# Side-chain replacements in a minibinder against a tetratricopeptide repeat protein

The starting design is a 91-residue minibinder that lays its first two helices against a tetratricopeptide repeat protein from an uncultured Acetatifactor species.

Target sequence: MGKAVDWFQKAAQQGIVKAMYNLAVMYYNGDGMPTDMKAAYTWFEQAANRNHVKAQYKCAEMLYNGDVPKNREQARMWLQRVASQDADLELQWKARAILSRSEM

Starting binder sequence: SIRQRIHELVAEIAEAPIRIFKDPGISAEEKKALKKLGKEYNGAMALLEKVQQEPGKGQPSEEKYRKIFEMLQKIKSRLEELEEAVRRESQ

All structures and effects on binding reported here come from computation, not experiment.

Binder helix 1 runs along the target from Ser100 and Arg101 to Leu89, with Ile13, Pro17, Ile18 and Phe21 gathered around the target's Trp93. Helix 2 meets Trp93 through Leu34 and Tyr41, while its Lys39 pairs with the target's Asp86 and its Asn42 hydrogen-bonds to the target's Arg96 and Ala83 backbone. Each candidate carries one or two binder replacements and is compared with the parent sequence, the best design up to that point.

## The surface from Asp86 to Ala97

The first candidate, Lys31Leu/Lys35Leu, is predicted to bind far more loosely than the parent sequence. On helix 2, Lys31 originally rests against the target's Leu89, and Lys35 grazes Asp86 and Leu89. The candidate has no reliable bound structure. This partly acidic edge may need a positive charge from at least one of the two positions.

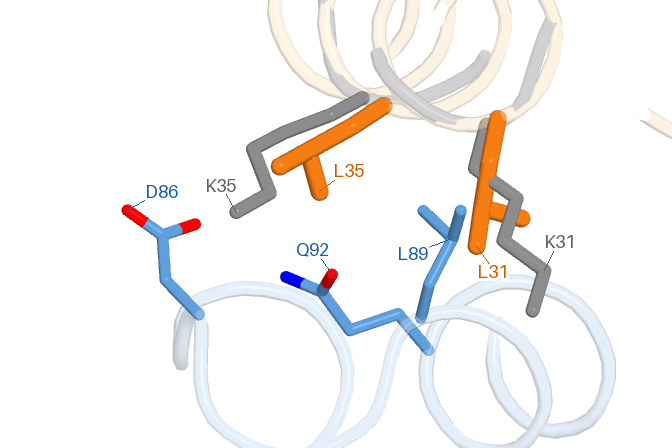
Lys31Leu/Lys35Leu, laid onto the parent's pose near target Asp86, Leu89 and Gln92, with old side chains gray, new ones orange and target residues blue. The close-ups each come from a single predicted structure, whose polar contacts are dashed; some don't hold up in repeat predictions, and the text doesn't count them.

In the Phe21Leu variant, the modelled hold on the target is stronger. Phe21, on helix 1, contacts the target's Leu89, Glu90 and Trp93, whereas leucine keeps only the first two. Since a contact is lost, the gain may reflect an easier fit for the flexible aliphatic side chain than for the ring. The replacement enters the parent sequence.

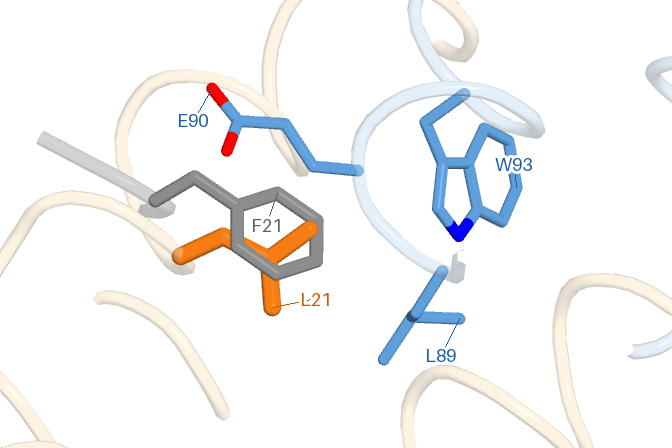
Phe21Leu with target Leu89, Glu90 and Trp93.

Against the parent sequence, Ala14His/Pro17Glu likely loses on binding by a wide margin. These helix 1 positions ordinarily lie against the target's Ala97 and Trp93, respectively, but the candidate cannot be placed with confidence. Histidine may crowd a close approach, or glutamate may bring an unpaired charge against the indole ring.

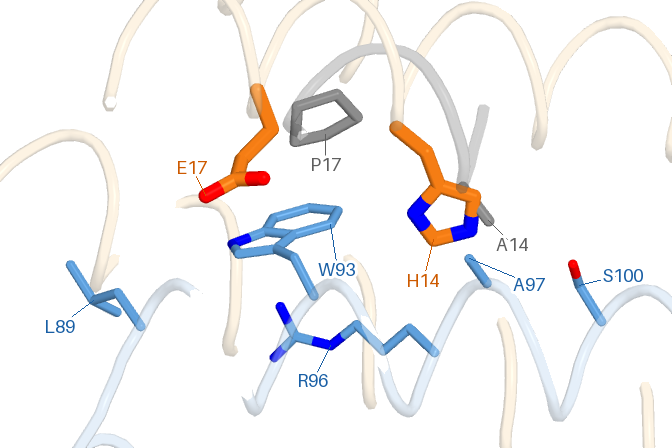
Ala14His/Pro17Glu with target Trp93, Arg96 and Ala97.

The computed effect of Lys35Trp on binding is essentially null. In the present parent, Lys35 forms a salt bridge with the target's Asp86. Tryptophan gives this up but spreads across Asp86, Asp88, Leu89 and Gln92, while binder Lys39 takes over the bridge. These changes plausibly balance, and Lys35 stays.

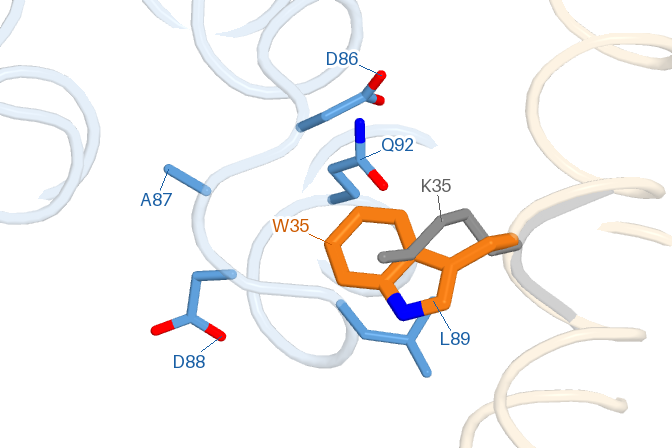
Lys35Trp with target Asp86, Asp88, Leu89 and Gln92.

With Leu37Phe, the predicted hold on the target is about unchanged. Both side chains only skim the target's Trp93 from helix 2, although binder Ile13 gains contact with that ring. Position 37 seems too peripheral for an aromatic group to help, and leucine is retained.

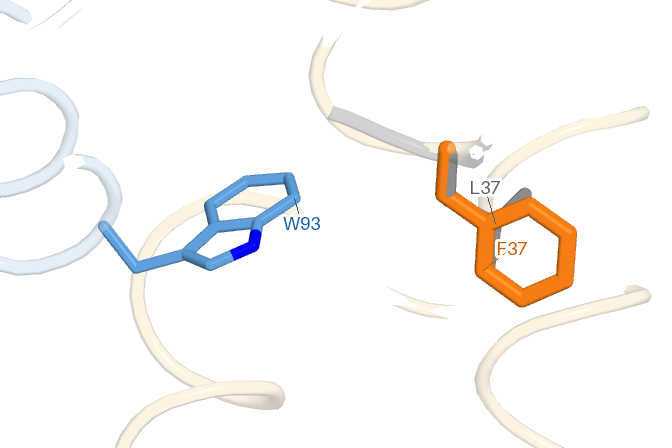
Leu37Phe with target Trp93.

Ala11Lys/Leu21Val yields a much looser predicted binder than the parent sequence. Helix 1 position 11 brushes the target's Ser100 before and after, valine still meets Leu89 and Glu90, and binder Lys22 gains contact with Glu90. The contacts do not explain the loss. Valine's shorter reach and lower helix propensity are possible causes, but its effect is not isolated.

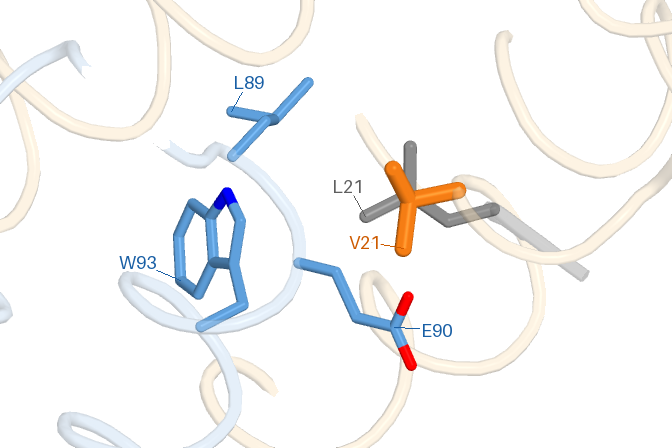
Leu21Val with target Leu89, Glu90 and Trp93.

## The interface margins and the Ser100 end

In the Gln52Lys variant, the modelled grip is much the same. Neither side chain at this helix 2 position makes a lasting contact with the target, so the added charge apparently has no partner. The parent sequence stands.

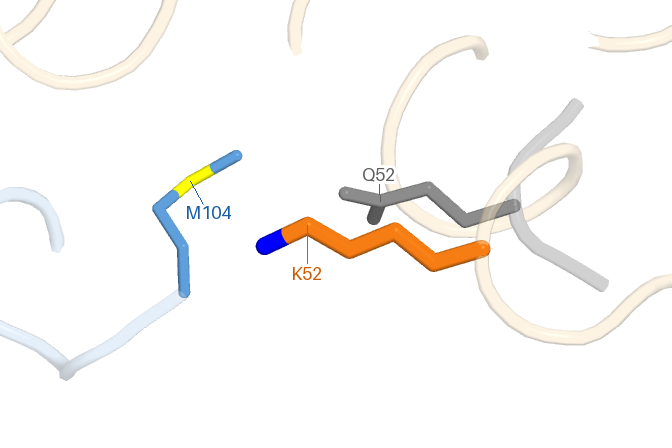
Gln52Lys with target Met104.

Val10Ala/Lys35Arg likely beats the parent sequence on binding. On helix 1, shortening Val10 reduces its packing against the target's Ser100 to a light touch. On helix 2, arginine stays against Asp86, but the salt bridge passes to binder Lys39. That same handover accompanies Lys35Trp without benefit, so it is unlikely to be the whole explanation. Alanine may stabilize the helix or let it settle closer, though neither replacement can be credited alone. Both are carried forward.

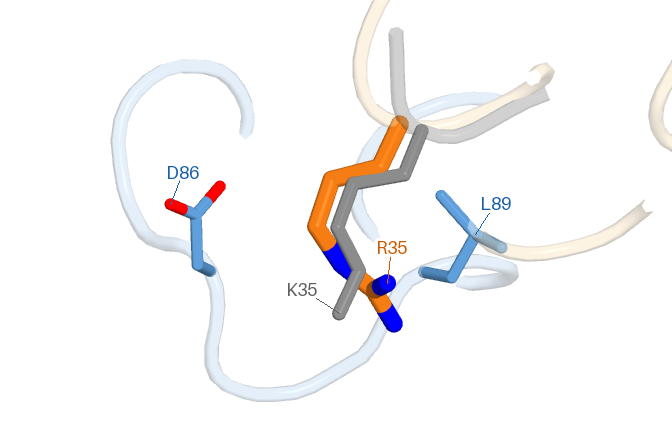
Lys35Arg with target Asp86 and Leu89.

For Ala10Tyr/Ile13Phe, the computed effect on binding is unfavorable. Tyrosine restores packing on the target's Ser100, while phenylalanine, like Ile13 in this parent, hardly reaches Trp93. Binder Ala14 loses the target's Arg96 and Ala97, and binder Glu15 loses its salt bridge to Arg101. Further along, binder Ile18 and Lys22 engage the target's Glu90, and Leu34 packs on Trp93. The pattern suggests that the added bulk tilts helix 1 away from the Ser100 end.

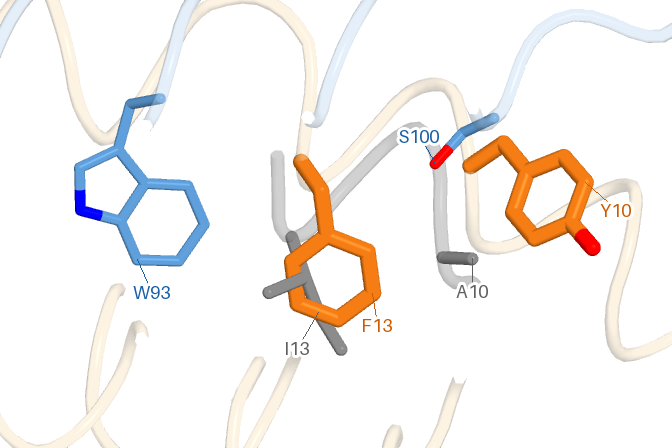
Ala10Tyr/Ile13Phe with target Trp93 and Ser100.

## The face around Trp93

With Ile18Leu/Lys31His, the predicted hold neither tightens nor loosens appreciably. Leucine reproduces the packing of Ile18 against the target's Trp93 and Lys94, and histidine takes the place of Lys31 against Leu89. Both sites appear to accept another side chain that covers the same surface. Neither replacement is adopted.

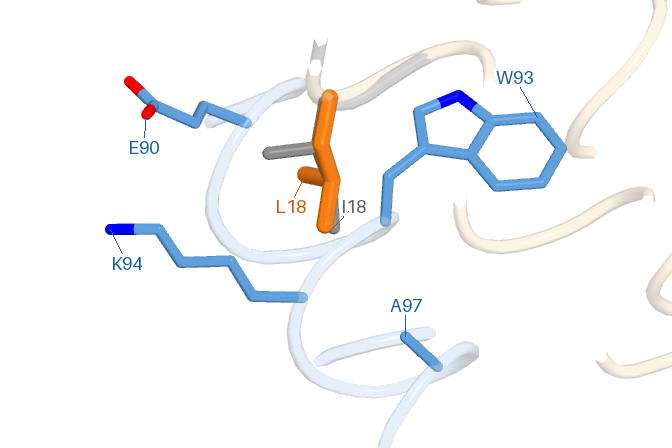
Ile18Leu with target Glu90, Trp93, Lys94 and Ala97.

Ala11Arg/Ile18Met is expected to bind about as tightly as the parent sequence, which remains in place. Arginine turns a glancing contact with the target's Ser100 into packing, and methionine preserves the contacts with Trp93 and Lys94. The result suggests that position 18 accepts various hydrophobic shapes and that position 11 can accommodate a long, basic side chain.

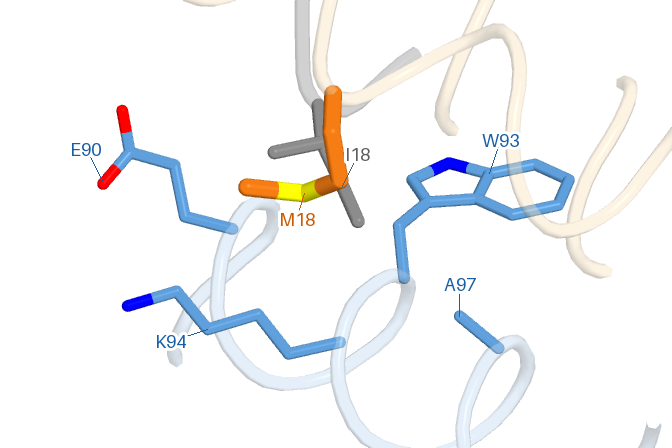
Ile18Met with target Glu90, Trp93, Lys94 and Ala97.

In the Ala11Ser/Gly38Asp variant, the modelled hold is far weaker. In the parent, Ala11 lightly touches the target's Ser100, and Gly38 on helix 2 just reaches Trp93 and Arg96. No dependable bound arrangement emerges after replacement. Given the tolerance for arginine at position 11, aspartate is the likelier cause: it could in principle pair with Arg96, but there may be no room for it.

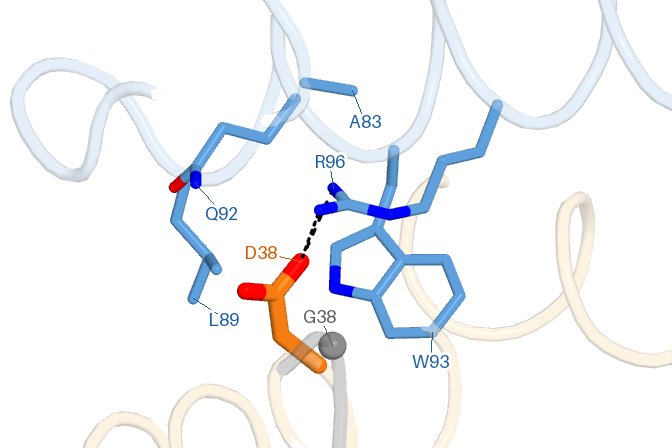
Gly38Asp with target Ala83, Leu89, Gln92, Trp93 and Arg96.

Compared with the parent sequence, Pro17Ala/Tyr41Trp likely wins on binding. Alanine keeps the contact of Pro17 with the target's Trp93. On helix 2, tryptophan retains the packing of Tyr41 on Trp93 and Arg96 and extends it to Ser100. Binder Ala14 and Leu21 also gain Trp93, and binder Glu49 forms a salt bridge with the target's Arg76, although the bridge from Glu15 to Arg101 is lost. A more regular helix 1 and a broader aromatic surface could each contribute. Both replacements join the parent sequence.

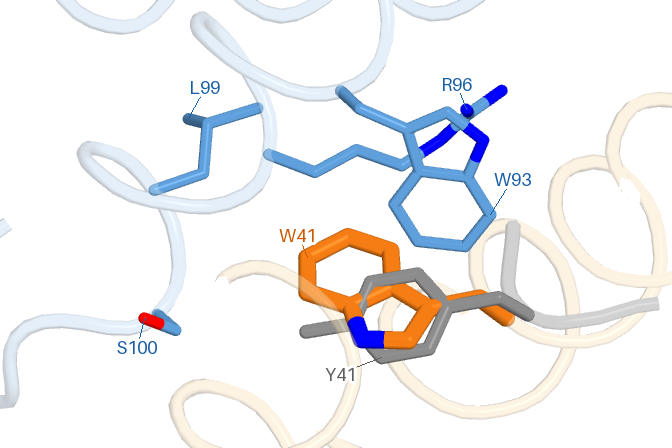
Pro17Ala/Tyr41Trp is represented by Tyr41Trp, with target Trp93, Arg96, Leu99 and Ser100.

## The contacts near Arg96 and Ala97

Ala14Pro/Ile18Val has an unfavorable predicted effect on binding. Position 14 still meets the target's Trp93, Arg96 and Ala97, and position 18 still meets Trp93 and Lys94. Elsewhere, binder His7 loses its hydrogen bond to the Ser100 backbone, and binder Glu49 loses its links to Arg76 and Gln80. New backbone hydrogen bonds, from binder Ala10 to Ser100 and Leu34 to Trp93, evidently do not compensate. Both new residues are poorer helix formers and may shift the binder's seating.

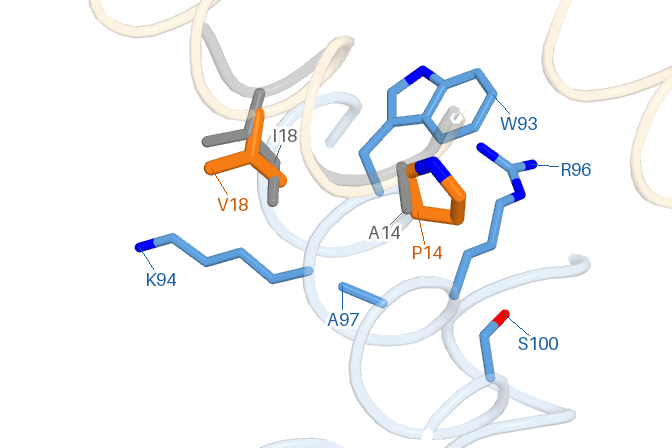
Ala14Pro/Ile18Val with target Trp93, Lys94, Arg96 and Ala97.

With Ala14Val/Gly38Pro, the computed hold loosens sharply. Ala14 normally nestles against the target's Trp93, Arg96 and Ala97, with Gly38 skirting the first two, but the candidate has no credible docked position. Valine may be too wide and proline may distort helix 2, and the pairing leaves their shares unresolved.

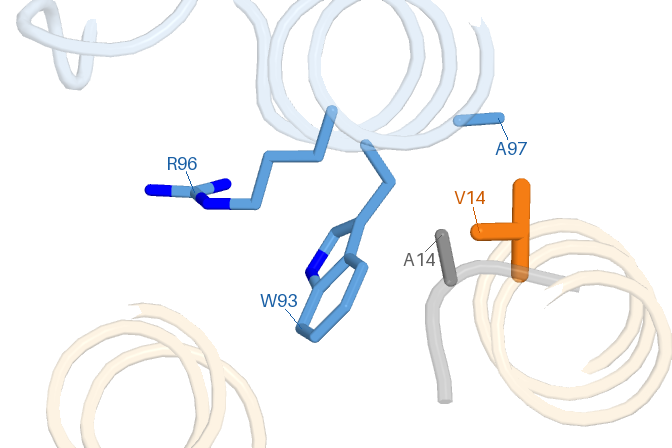
Ala14Val with target Trp93, Arg96 and Ala97.

Glu15Trp gives a binder predicted to be about as tight as the parent sequence. Glu15, on helix 1, has no persistent target contact in this parent, whereas tryptophan reaches the target's Ala97. Touching so small a side chain probably buries little surface, and glutamate is kept.

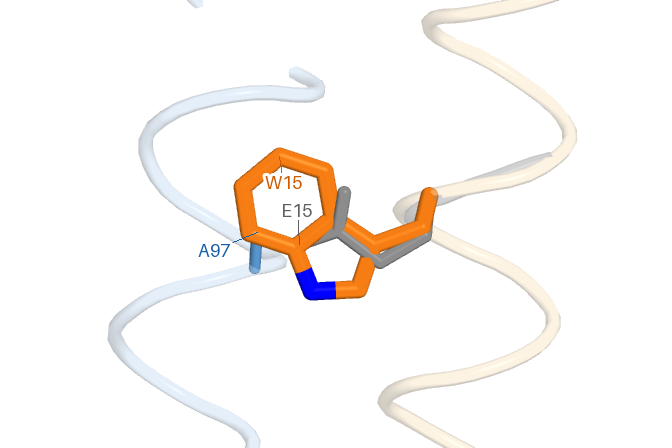
Glu15Trp with target Ala97.

In the Ala11Tyr variant, the modelled hold is essentially unchanged. Alanine's faint contact with the target's Ser100 gives way to tyrosine packing on Ala97. This is consistent with an exposed position that has room for bulk but gains little from it. The replacement is not retained.

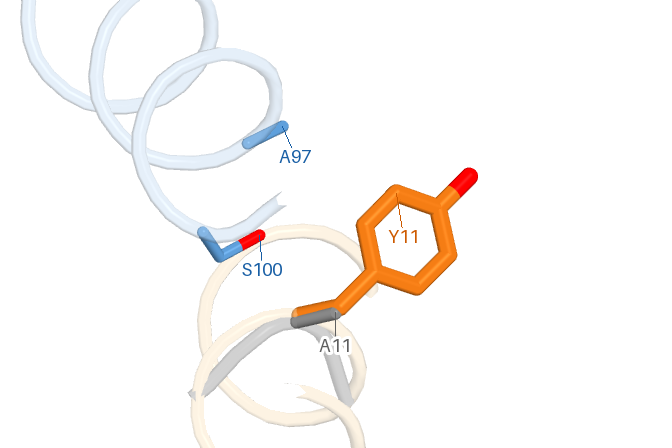
Ala11Tyr with target Ala97 and Ser100.

## The complete interface

The best design carries Val10Ala/Pro17Ala/Phe21Leu/Lys35Arg/Tyr41Trp. It is predicted to bind far better than the starting design, with a confidently modelled interface.

Final binder sequence: SIRQRIHELAAEIAEAAIRILKDPGISAEEKKALRKLGKEWNGAMALLEKVQQEPGKGQPSEEKYRKIFEMLQKIKSRLEELEEAVRRESQ

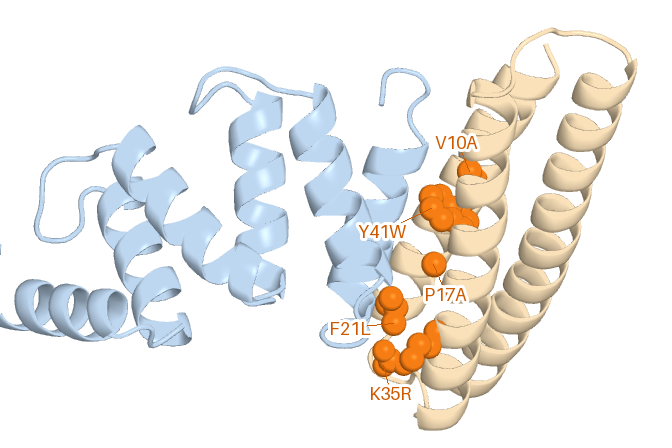
The final complex, with the target pale blue, the binder pale orange and side chains that differ from the start as orange spheres.

The predictions favor a close-fitting hydrophobic surface around the target's Trp93, supplied by binder Ile13, Ala14, Ala17, Ile18, Leu21 and Trp41. Leucine is preferred to phenylalanine at position 21, the only gain traced to a single replacement. Position 18 appears to accept isoleucine, leucine or methionine. Ala17 with Trp41, and Ala10 with Arg35, are favored as pairs.

Polar residues border this core in the model. Binder Lys31 and Arg35 lie against the target's Leu89, and Arg35 and Lys39 meet Asp86, the latter through a salt bridge. Binder Asn42 hydrogen-bonds to the target's Arg96 and Ala83 backbone, Glu49 engages Arg76 and Gln80, and His7 bonds to the Ser100 backbone.

The replacements at binder positions 11, 15, 37 and 52 bring no predicted gain, even where they add contacts. The cautions all rest on paired replacements: the predictions disfavor leucines at both 31 and 35, aromatic rings at both 10 and 13, and the candidates carrying Glu17, Val18 or Val21. Most consistently, they favor keeping Ala14 and Gly38 small and both helices free of new prolines where they pass the target's Trp93 and Arg96.